Interviewer: How does a small helical protein grip a surface where greasy side chains and exposed backbone lie among arginines and a lysine? That is the problem posed by this site on an enoyl-CoA hydratase from Actinomycetota.

The target sequence is: MVRAERPHPEILLLTLDRPERRNAVNTETLQQLTAALTDVSLPETRVVILTGAPPAFCAGADLSGAESEVFHAALGAALRALATCDVPVVAAIDGPALGAGTQLVMCCDLRIATERSVFGIPAAKLGLAVDQWTIDRMTREFGWGIARGMLVGAEVFSADRLLTAGSIHRIGELKDAIEWATVLVGQAPLTVVAHKAALDESARSPDPGGRSEELRQQAWASRDAEEGRIAFLEKRTAIFRAE

The starting minibinder, of 77 residues, is: GEEELIERLIDAFYDVVDTGDTEGVDVKELVRQLRERLSPLDFGFLGFEAWAYYQNLHLIDEKQRKVVILVVELMEQ

The two are predicted to dock like this:
Amino acid sequence: MVRAERPHPEILLLTLDRPERRNAVNTETLQQLTAALTDVSLPETRVVILTGAPPAFCAGADLSGAESEVFHAALGAALRALATCDVPVVAAIDGPALGAGTQLVMCCDLRIATERSVFGIPAAKLGLAVDQWTIDRMTREFGWGIARGMLVGAEVFSADRLLTAGSIHRIGELKDAIEWATVLVGQAPLTVVAHKAALDESARSPDPGGRSEELRQQAWASRDAEEGRIAFLEKRTAIFRAE
Amino acid sequence: GEEELIERLIDAFYDVVDTGDTEGVDVKELVRQLRERLSPLDFGFLGFEAWAYYQNLHLIDEKQRKVVILVVELMEQ
Repeated sequence: MVRAERPHPEILLLTLDRPERRNAVNTETLQQLTAALTDVSLPETRVVILTGAPPAFCAGADLSGAESEVFHAALGAALRALATCDVPVVAAIDGPALGAGTQLVMCCDLRIATERSVFGIPAAKLGLAVDQWTIDRMTREFGWGIARGMLVGAEVFSADRLLTAGSIHRIGELKDAIEWATVLVGQAPLTVVAHKAALDESARSPDPGGRSEELRQQAWASRDAEEGRIAFLEKRTAIFRAE
Repeated sequence: GEEELIERLIDAFYDVVDTGDTEGVDVKELVRQLRERLSPLDFGFLGFEAWAYYQNLHLIDEKQRKVVILVVELMEQ
């Protein structure tokens, strides 16, 4: 249900692979995704790409398996695994990303989508409500206006509208996502992880002993930080090893 | 059996929504059968893709638009 490939040695491509059900997620799929993300570590993997097998990214919760408590725990775990993954996660979206699909997208760090892609959490049409963690994340990742449109208005947004708002970073296909990820591999991974952690903590006063501050200090003290400075002075490309 | 029939109906539903091609398919009867056999919640979830493109008709061609509009109207009865 989740297929794993390496289009580049340092890039892990995870594909939701139930195209006959528009990649709708069930408990098993979400548990497989969480396991794959939990196994990610530097320096072996520098970037994760999450995508869906054509013709959709993820149409939401699976029709036959949407049990309330077990499914929602698995969904929460997968969303948190994306958000806290030790490397950047790029969502490569082609087609519908609806309900749980939009939730998966908003928990990725970077988002590239085709023009035909659509996003929304039309839970209000079914009398359903999302949890507070989702609402809090959505307002940060998409902004209050889009969040109100999706949650109060049950509005579905096109990729172009989200690009204009900054919630989708690029328009492109999976091949463009892989090219983008190759560029990201060249960055200093300890710095990227520290910034990712800091962004997740930005709604609170900084904690000098917190995870993001520890990661920031590790990045500054790293051999990669020294390499970056030396490579700049020597007018050459830096080689970062996550050390 | 009943589960296999439901699976075939879901497949046909997604096919007409994705392509706009209704050859050999009575869309009104297809929606009626799905409404009858699925829970109201599952029927609602099934309709999300059609409803998404109903709100974004500019993203799909004329053949798809006709089917998407028809499907949404039928489902909202």

Designer: The binder lays helix 3 across the nonpolar patch, while helix 1 offers acidic side chains to the target's Arg21 and Arg22. All structures and binding effects here are inferred by computation rather than measured. Each step mutates the best design so far.

Interviewer: Does changing phenylalanine 48 to valine and asparagine 56 to glutamine improve affinity?

Designer: No, predicted affinity drops. On helix 3, Val48 still meets the target's Pro122 and Leu126 and adds Leu98, while Gln56 keeps the asparagine's contacts. Packing is lost at the binder's Leu41, Asp42 and Tyr53, which suggests a poorer seating of the helix.

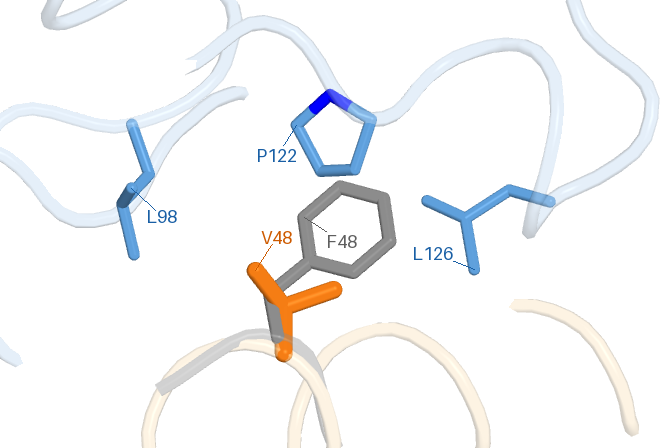
Phenylalanine 48 to valine near target Leu98, Pro122 and Leu126, with the old side chain gray, the new one orange and target residues blue. Each close-up shows one of several predicted models, with close polar atoms joined by dashes; the text counts only contacts that most of the models share.

Interviewer: Do tyrosine 53 to isoleucine and glutamate 76 to glutamine reduce affinity?

Designer: Yes, sharply in the prediction, which finds no reliable bound arrangement. Tyr53 rests on the target's Pro96 and Val118 and hydrogen-bonds to its Arg116 backbone, while Glu76, on helix 4, pairs with its Lys125. Losing either the tyrosine or the charge could be responsible.

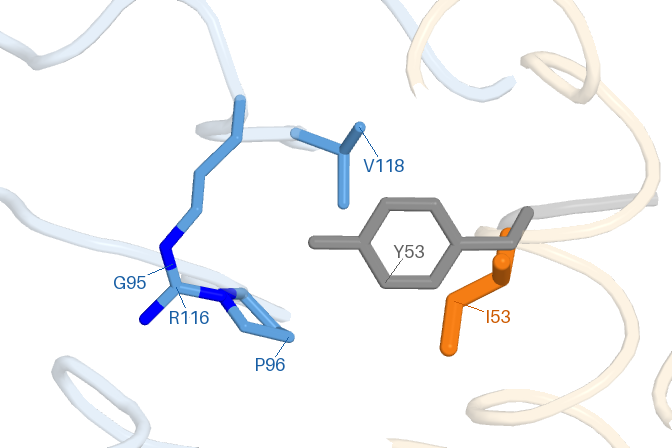
Tyrosine 53 to isoleucine near target Pro96, Arg116 and Val118.

Interviewer: Do phenylalanine 48 to methionine and tryptophan 51 to tyrosine leave binding unchanged?

Designer: No, predicted binding goes up, and both are carried forward. Met48 keeps target Pro122 and trades Leu126 for Leu98. Where tryptophan leans only on target Lys125, Tyr51 also reaches Pro122 and Val156 and hydrogen-bonds to the Ala154 backbone. A flexible chain beside a hydroxyl-bearing ring may fit better, though I can't divide the credit.

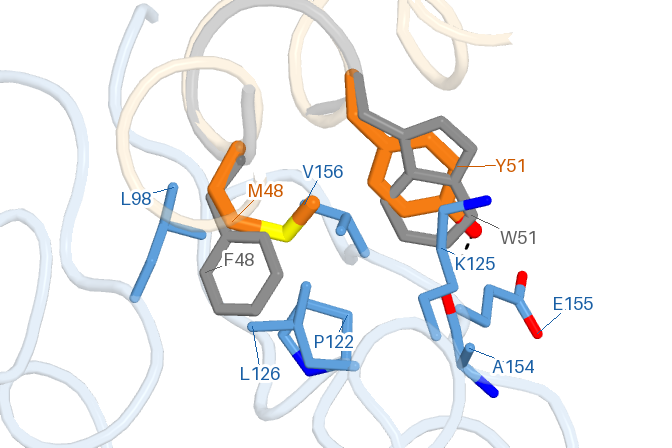
Tryptophan 51 to tyrosine and phenylalanine 48 to methionine near target Leu98, Pro122, Lys125 and Ala154.

Interviewer: What happens with tyrosine 14 to phenylalanine and asparagine 56 to histidine?

Designer: Modelled binding decreases greatly. Phe14, on helix 1, stays against target Arg22 but lacks the tyrosine's hydrogen bond. His56, in the loop after helix 3, spreads onto target Phe157 and Ser158, while the binder's Tyr51 loses its backbone bond. Extra contact in one place may disturb another.

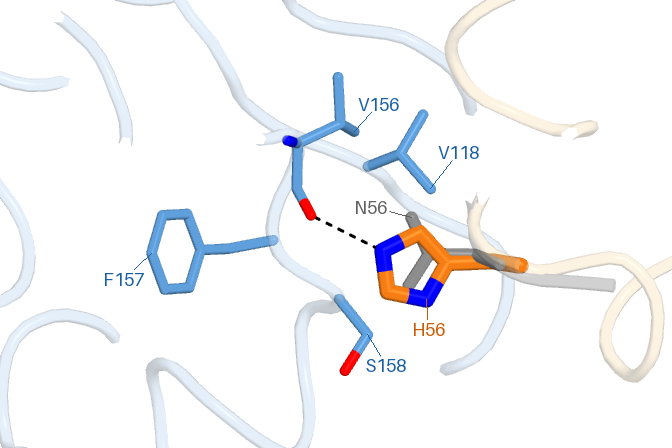
Asparagine 56 to histidine near target Val118, Val156, Phe157 and Ser158.

Interviewer: Does tyrosine 14 to aspartate improve affinity?

Designer: No, computed affinity drops. An acid might seem a natural partner for target Arg22, but Asp14 only grazes it. The tyrosine's packing and hydrogen bond are apparently worth more than that charge.

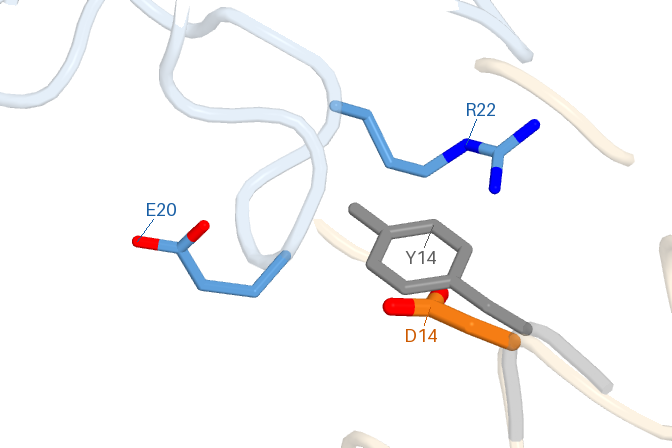
Tyrosine 14 to aspartate near target Glu20 and Arg22.

Interviewer: Do leucine 41 to glutamate and phenylalanine 45 to asparagine reduce affinity?

Designer: No, predicted affinity is about the same, and neither is kept. This end of helix 3 gives up its packing against target Leu63, Leu126 and Leu128, while Asn45 gains a hydrogen bond to the target's Ala61 backbone. That may compensate, but the contacts don't fully explain the tolerance.

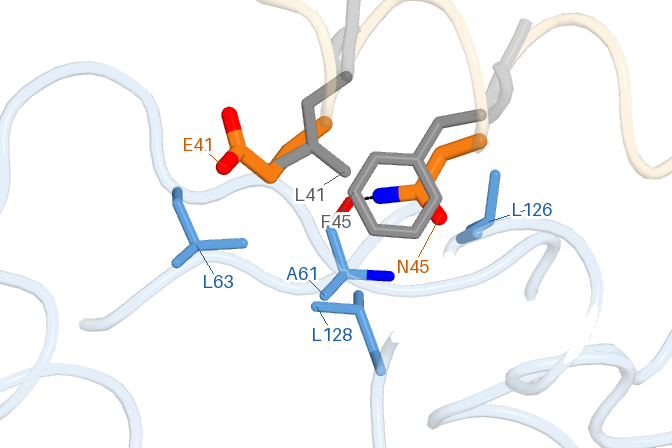
Phenylalanine 45 to asparagine and leucine 41 to glutamate near target Ala61, Leu63, Leu126 and Leu128.

Interviewer: Is binding unchanged by tyrosine 14 to aspartate with glutamine 55 to tyrosine?

Designer: No, it goes far down in the prediction, with no convincing complex. Gln55, on helix 3, lies against target Glu155 and bonds to the Val156 backbone. Asp14 alone costs less, so the bulky ring probably adds to the damage.

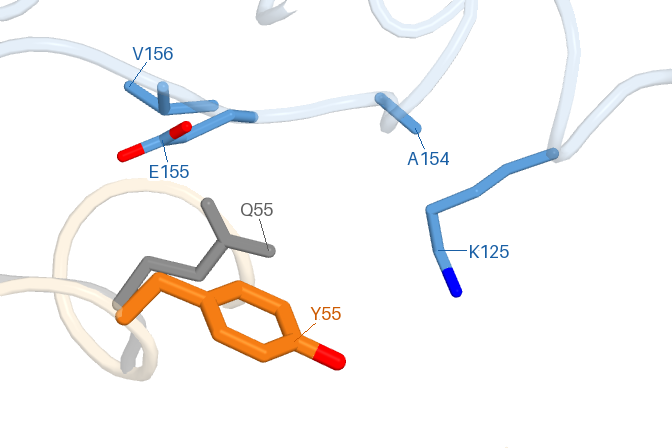
Glutamine 55 to tyrosine, overlaid on the earlier design's pose, near target Glu155 and Val156.

Interviewer: Suppose I change leucine 59 to glutamine. What happens?

Designer: Predicted binding decreases steeply, and the binder's placement becomes uncertain. This loop leucine sits against target Arg116. Arginine has a greasy stem beneath its charged tip, which may suit leucine better than a polar amide.

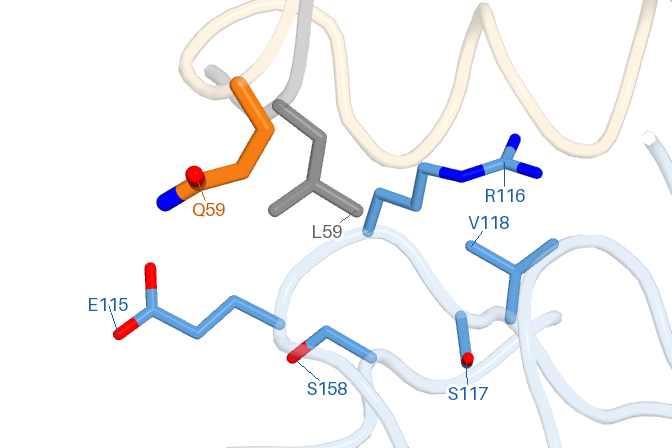
Leucine 59 to glutamine, overlaid on the earlier design's pose, near target Arg116 and Val118.

Interviewer: Does aspartate 18 to phenylalanine improve affinity?

Designer: No, computed affinity is steady, so Asp18 stays. Helix 1 exchanges a salt bridge to target Arg22 for ring packing against target Pro55, apparently an even trade.

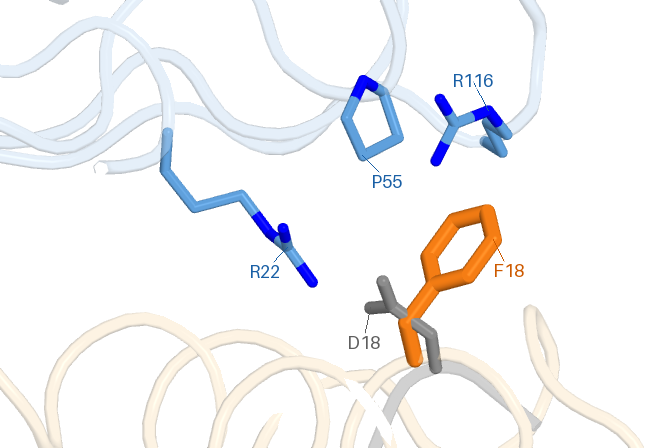
Aspartate 18 to phenylalanine near target Arg22 and Pro55.

Interviewer: Do alanine 52 to isoleucine and leucine 59 to methionine reduce affinity?

Designer: Yes, the predicted loss is large, with no dependable docking. Ala52, on helix 3, tucks its methyl among target Leu98, Val118 and Val156, where isoleucine may not fit. Met59 could also disturb the contact with target Arg116.

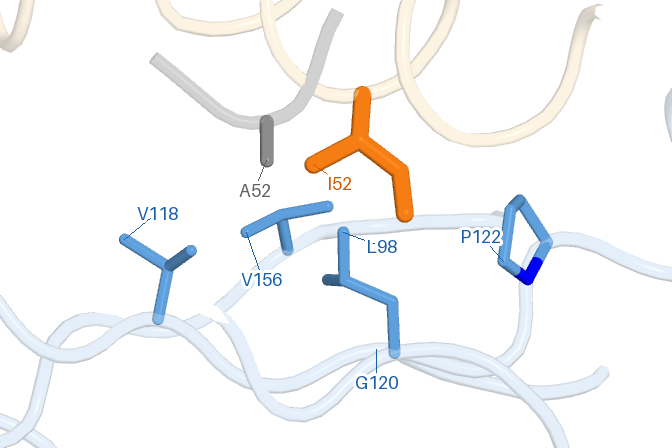
Alanine 52 to isoleucine near target Leu98, Val118 and Val156.

Interviewer: Does asparagine 56 to threonine leave binding unchanged?

Designer: No, modelled binding falls a long way. Thr56 still touches target Val118 but loses the hydrogen bond to the Val156 backbone, and the binder's Tyr53 loses contacts too. Asparagine's particular reach and shape seem to matter, since variants with glutamine or histidine keep that bond yet also fare worse, albeit with accompanying mutations.

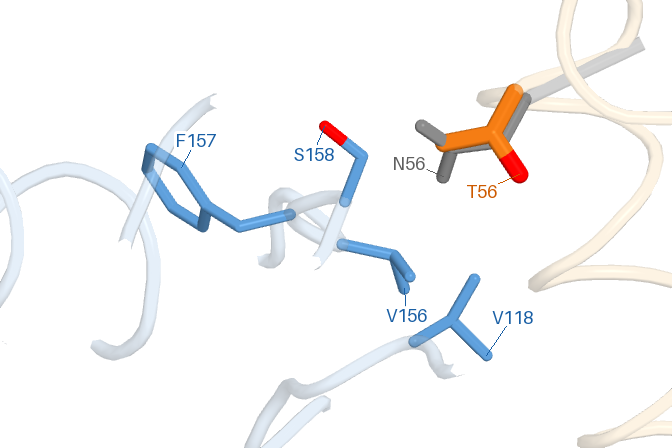
Asparagine 56 to threonine near target Val118 and Val156.

Interviewer: What does alanine 52 to glutamine do?

Designer: Predicted binding decreases greatly, leaving no trustworthy bound structure. A long polar chain replaces the methyl facing target Leu98, Val118 and Val156. That hollow is probably too tight, too greasy, or both.

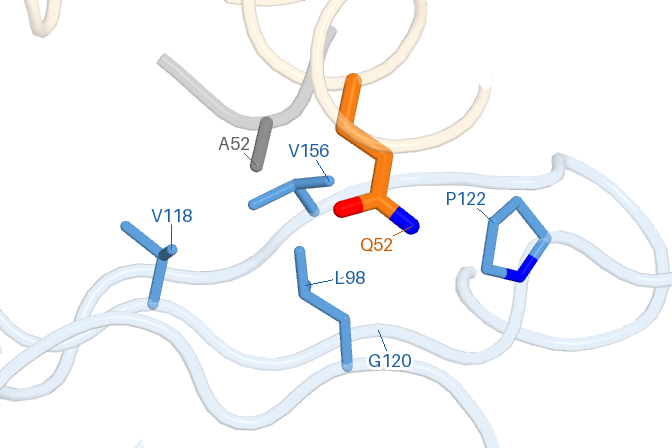
Alanine 52 to glutamine near target Leu98, Val118 and Val156.

Interviewer: Do glutamate 49 to methionine and asparagine 56 to tryptophan improve affinity?

Designer: No, computed affinity drops heavily. Met49, on helix 3, keeps target Pro96 and replaces the salt bridge to Arg22 with packing. Trp56 retains the backbone bond and extends over target Phe157 and Ser158. Helix 1 gains contacts as the binder's Ala52 and Tyr53 lose some. Given the other results at position 56, I suspect the tryptophan, but it isn't isolated.

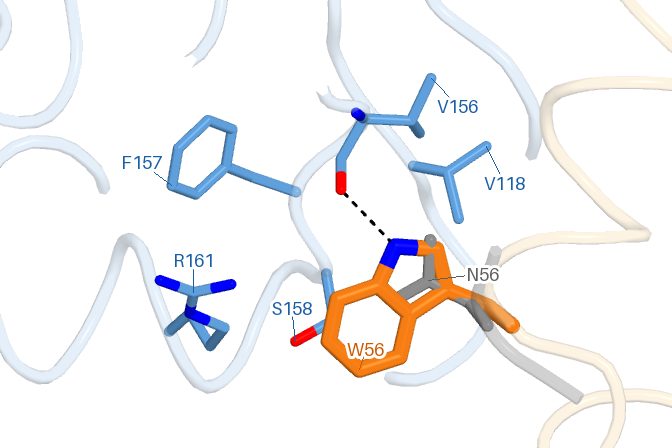
Asparagine 56 to tryptophan near target Val118, Val156, Phe157 and Ser158.

Interviewer: Do phenylalanine 45 to proline and alanine 52 to leucine reduce affinity?

Designer: Yes, severely by prediction, and no clear binding mode emerges. Proline removes the ring covering target Leu63, Leu126 and Leu128 and may distort helix 3, while leucine may overfill the alanine's hollow. Either could suffice.

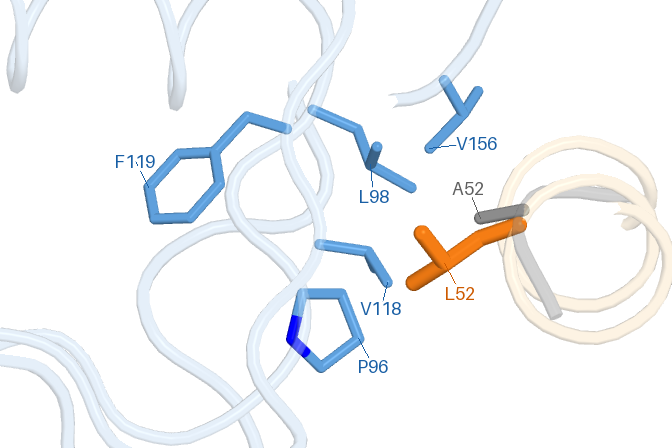
Alanine 52 to leucine, overlaid on the earlier design's pose, near target Leu98, Val118 and Val156.

Interviewer: Do histidine 58 to phenylalanine and glutamate 76 to lysine leave binding unchanged?

Designer: No, predicted binding goes down. Either ring at loop position 58 merely brushes target Ser158. Lys76 gives up the salt bridge to target Lys125, and the binder's Phe45 slips off target Leu128. Charge reversal is a plausible cause, though the mutations come together.

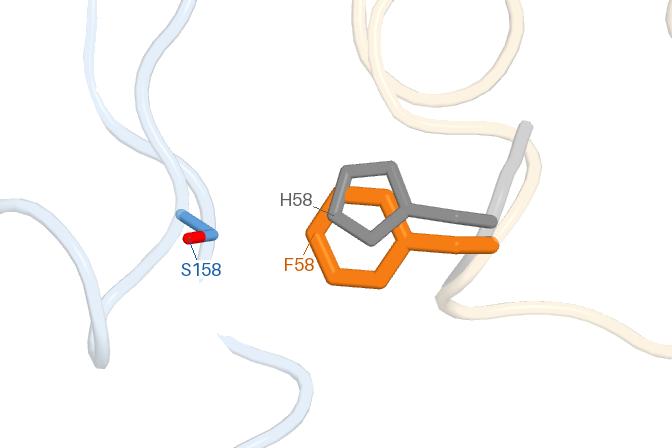
Histidine 58 to phenylalanine near target Ser158, with the old binder overlaid on the new pose.

Interviewer: What happens if I change leucine 5 to aspartate?

Designer: Modelled binding stays put, and Leu5 is retained. Neither side chain at this helix 1 position keeps contact with the target. A salt bridge appears between binder Glu7 and target Arg21, without evident benefit.

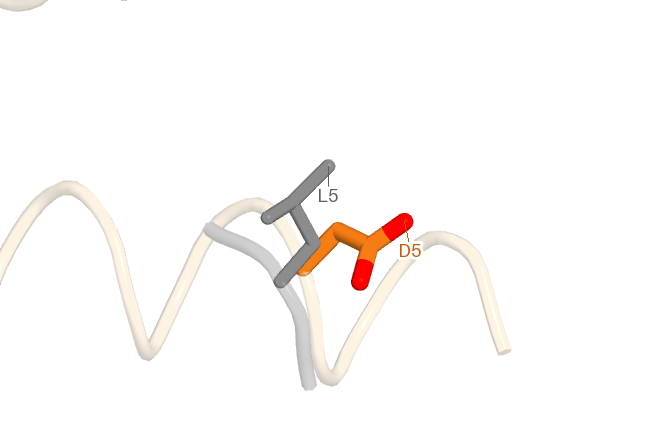
Leucine 5 to aspartate, with no target residue close enough to draw.

Interviewer: Does glutamate 49 to phenylalanine improve affinity?

Designer: Yes, predicted affinity improves greatly, and the mutation is kept. The salt bridge to target Arg22 goes, but the ring lies against that arginine, keeps Pro96 and adds Ala59. On helix 1, Asp15 now pairs with target Arg22, while Glu7 and Tyr14 meet target Arg21. I infer that the ring fills a largely nonpolar space while helix 1 satisfies the charge.

The binder's Ala52 and Tyr53 both leave target Val118, and Tyr53 loses its backbone bond. The Met49 and Trp56 variant shares those losses, so they alone are unlikely to explain its decline.

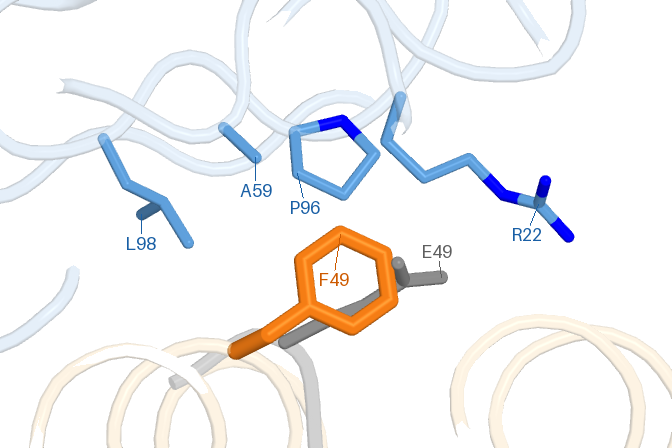
Glutamate 49 to phenylalanine near target Arg22, Ala59 and Pro96.

Interviewer: Which design is best overall?

Designer: The one carrying Met48, Phe49 and Tyr51. It has a confidently modelled interface and is predicted to bind far better than the start.

Its sequence is: GEEELIERLIDAFYDVVDTGDTEGVDVKELVRQLRERLSPLDFGFLGMFAYAYYQNLHLIDEKQRKVVILVVELMEQ

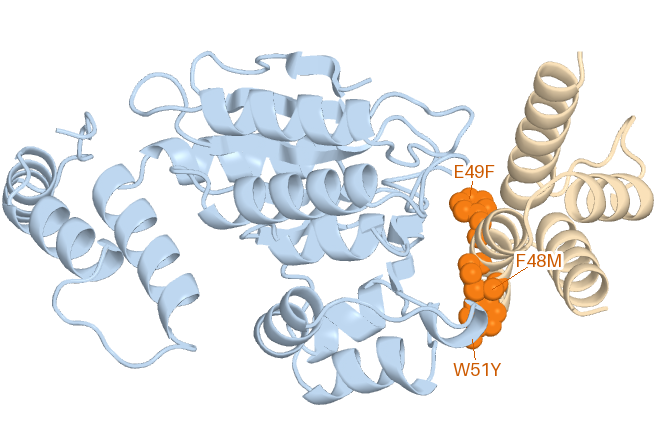
The final complex, with the target pale blue, the binder pale orange and the changed side chains Met48, Phe49 and Tyr51 as orange spheres.

Interviewer: So what does this target want from a binder?

Designer: The predictions favor a closely fitted helix 3. It carries an aromatic ring at 49 against target Arg22, Ala59 and Pro96, the Met48 and Tyr51 pair around target Pro122 and Lys125, and a small alanine at 52. The amides of Gln55 and Asn56 bond to the target's Val156 backbone, and nonpolar Leu59 covers its Arg116. Around that core, they favor Tyr14 and helix 1 acids beside target Arg21 and Arg22, and probably glutamate at 76.

Binder positions 5, 18, 41 and 45 tolerate some change. The predictions argue against enlarging Ala52, replacing Asn56, making Leu59 polar or shortening Tyr14 to an acid. Paired mutations also suggest caution about replacing Tyr53 or Gln55, or putting proline into helix 3.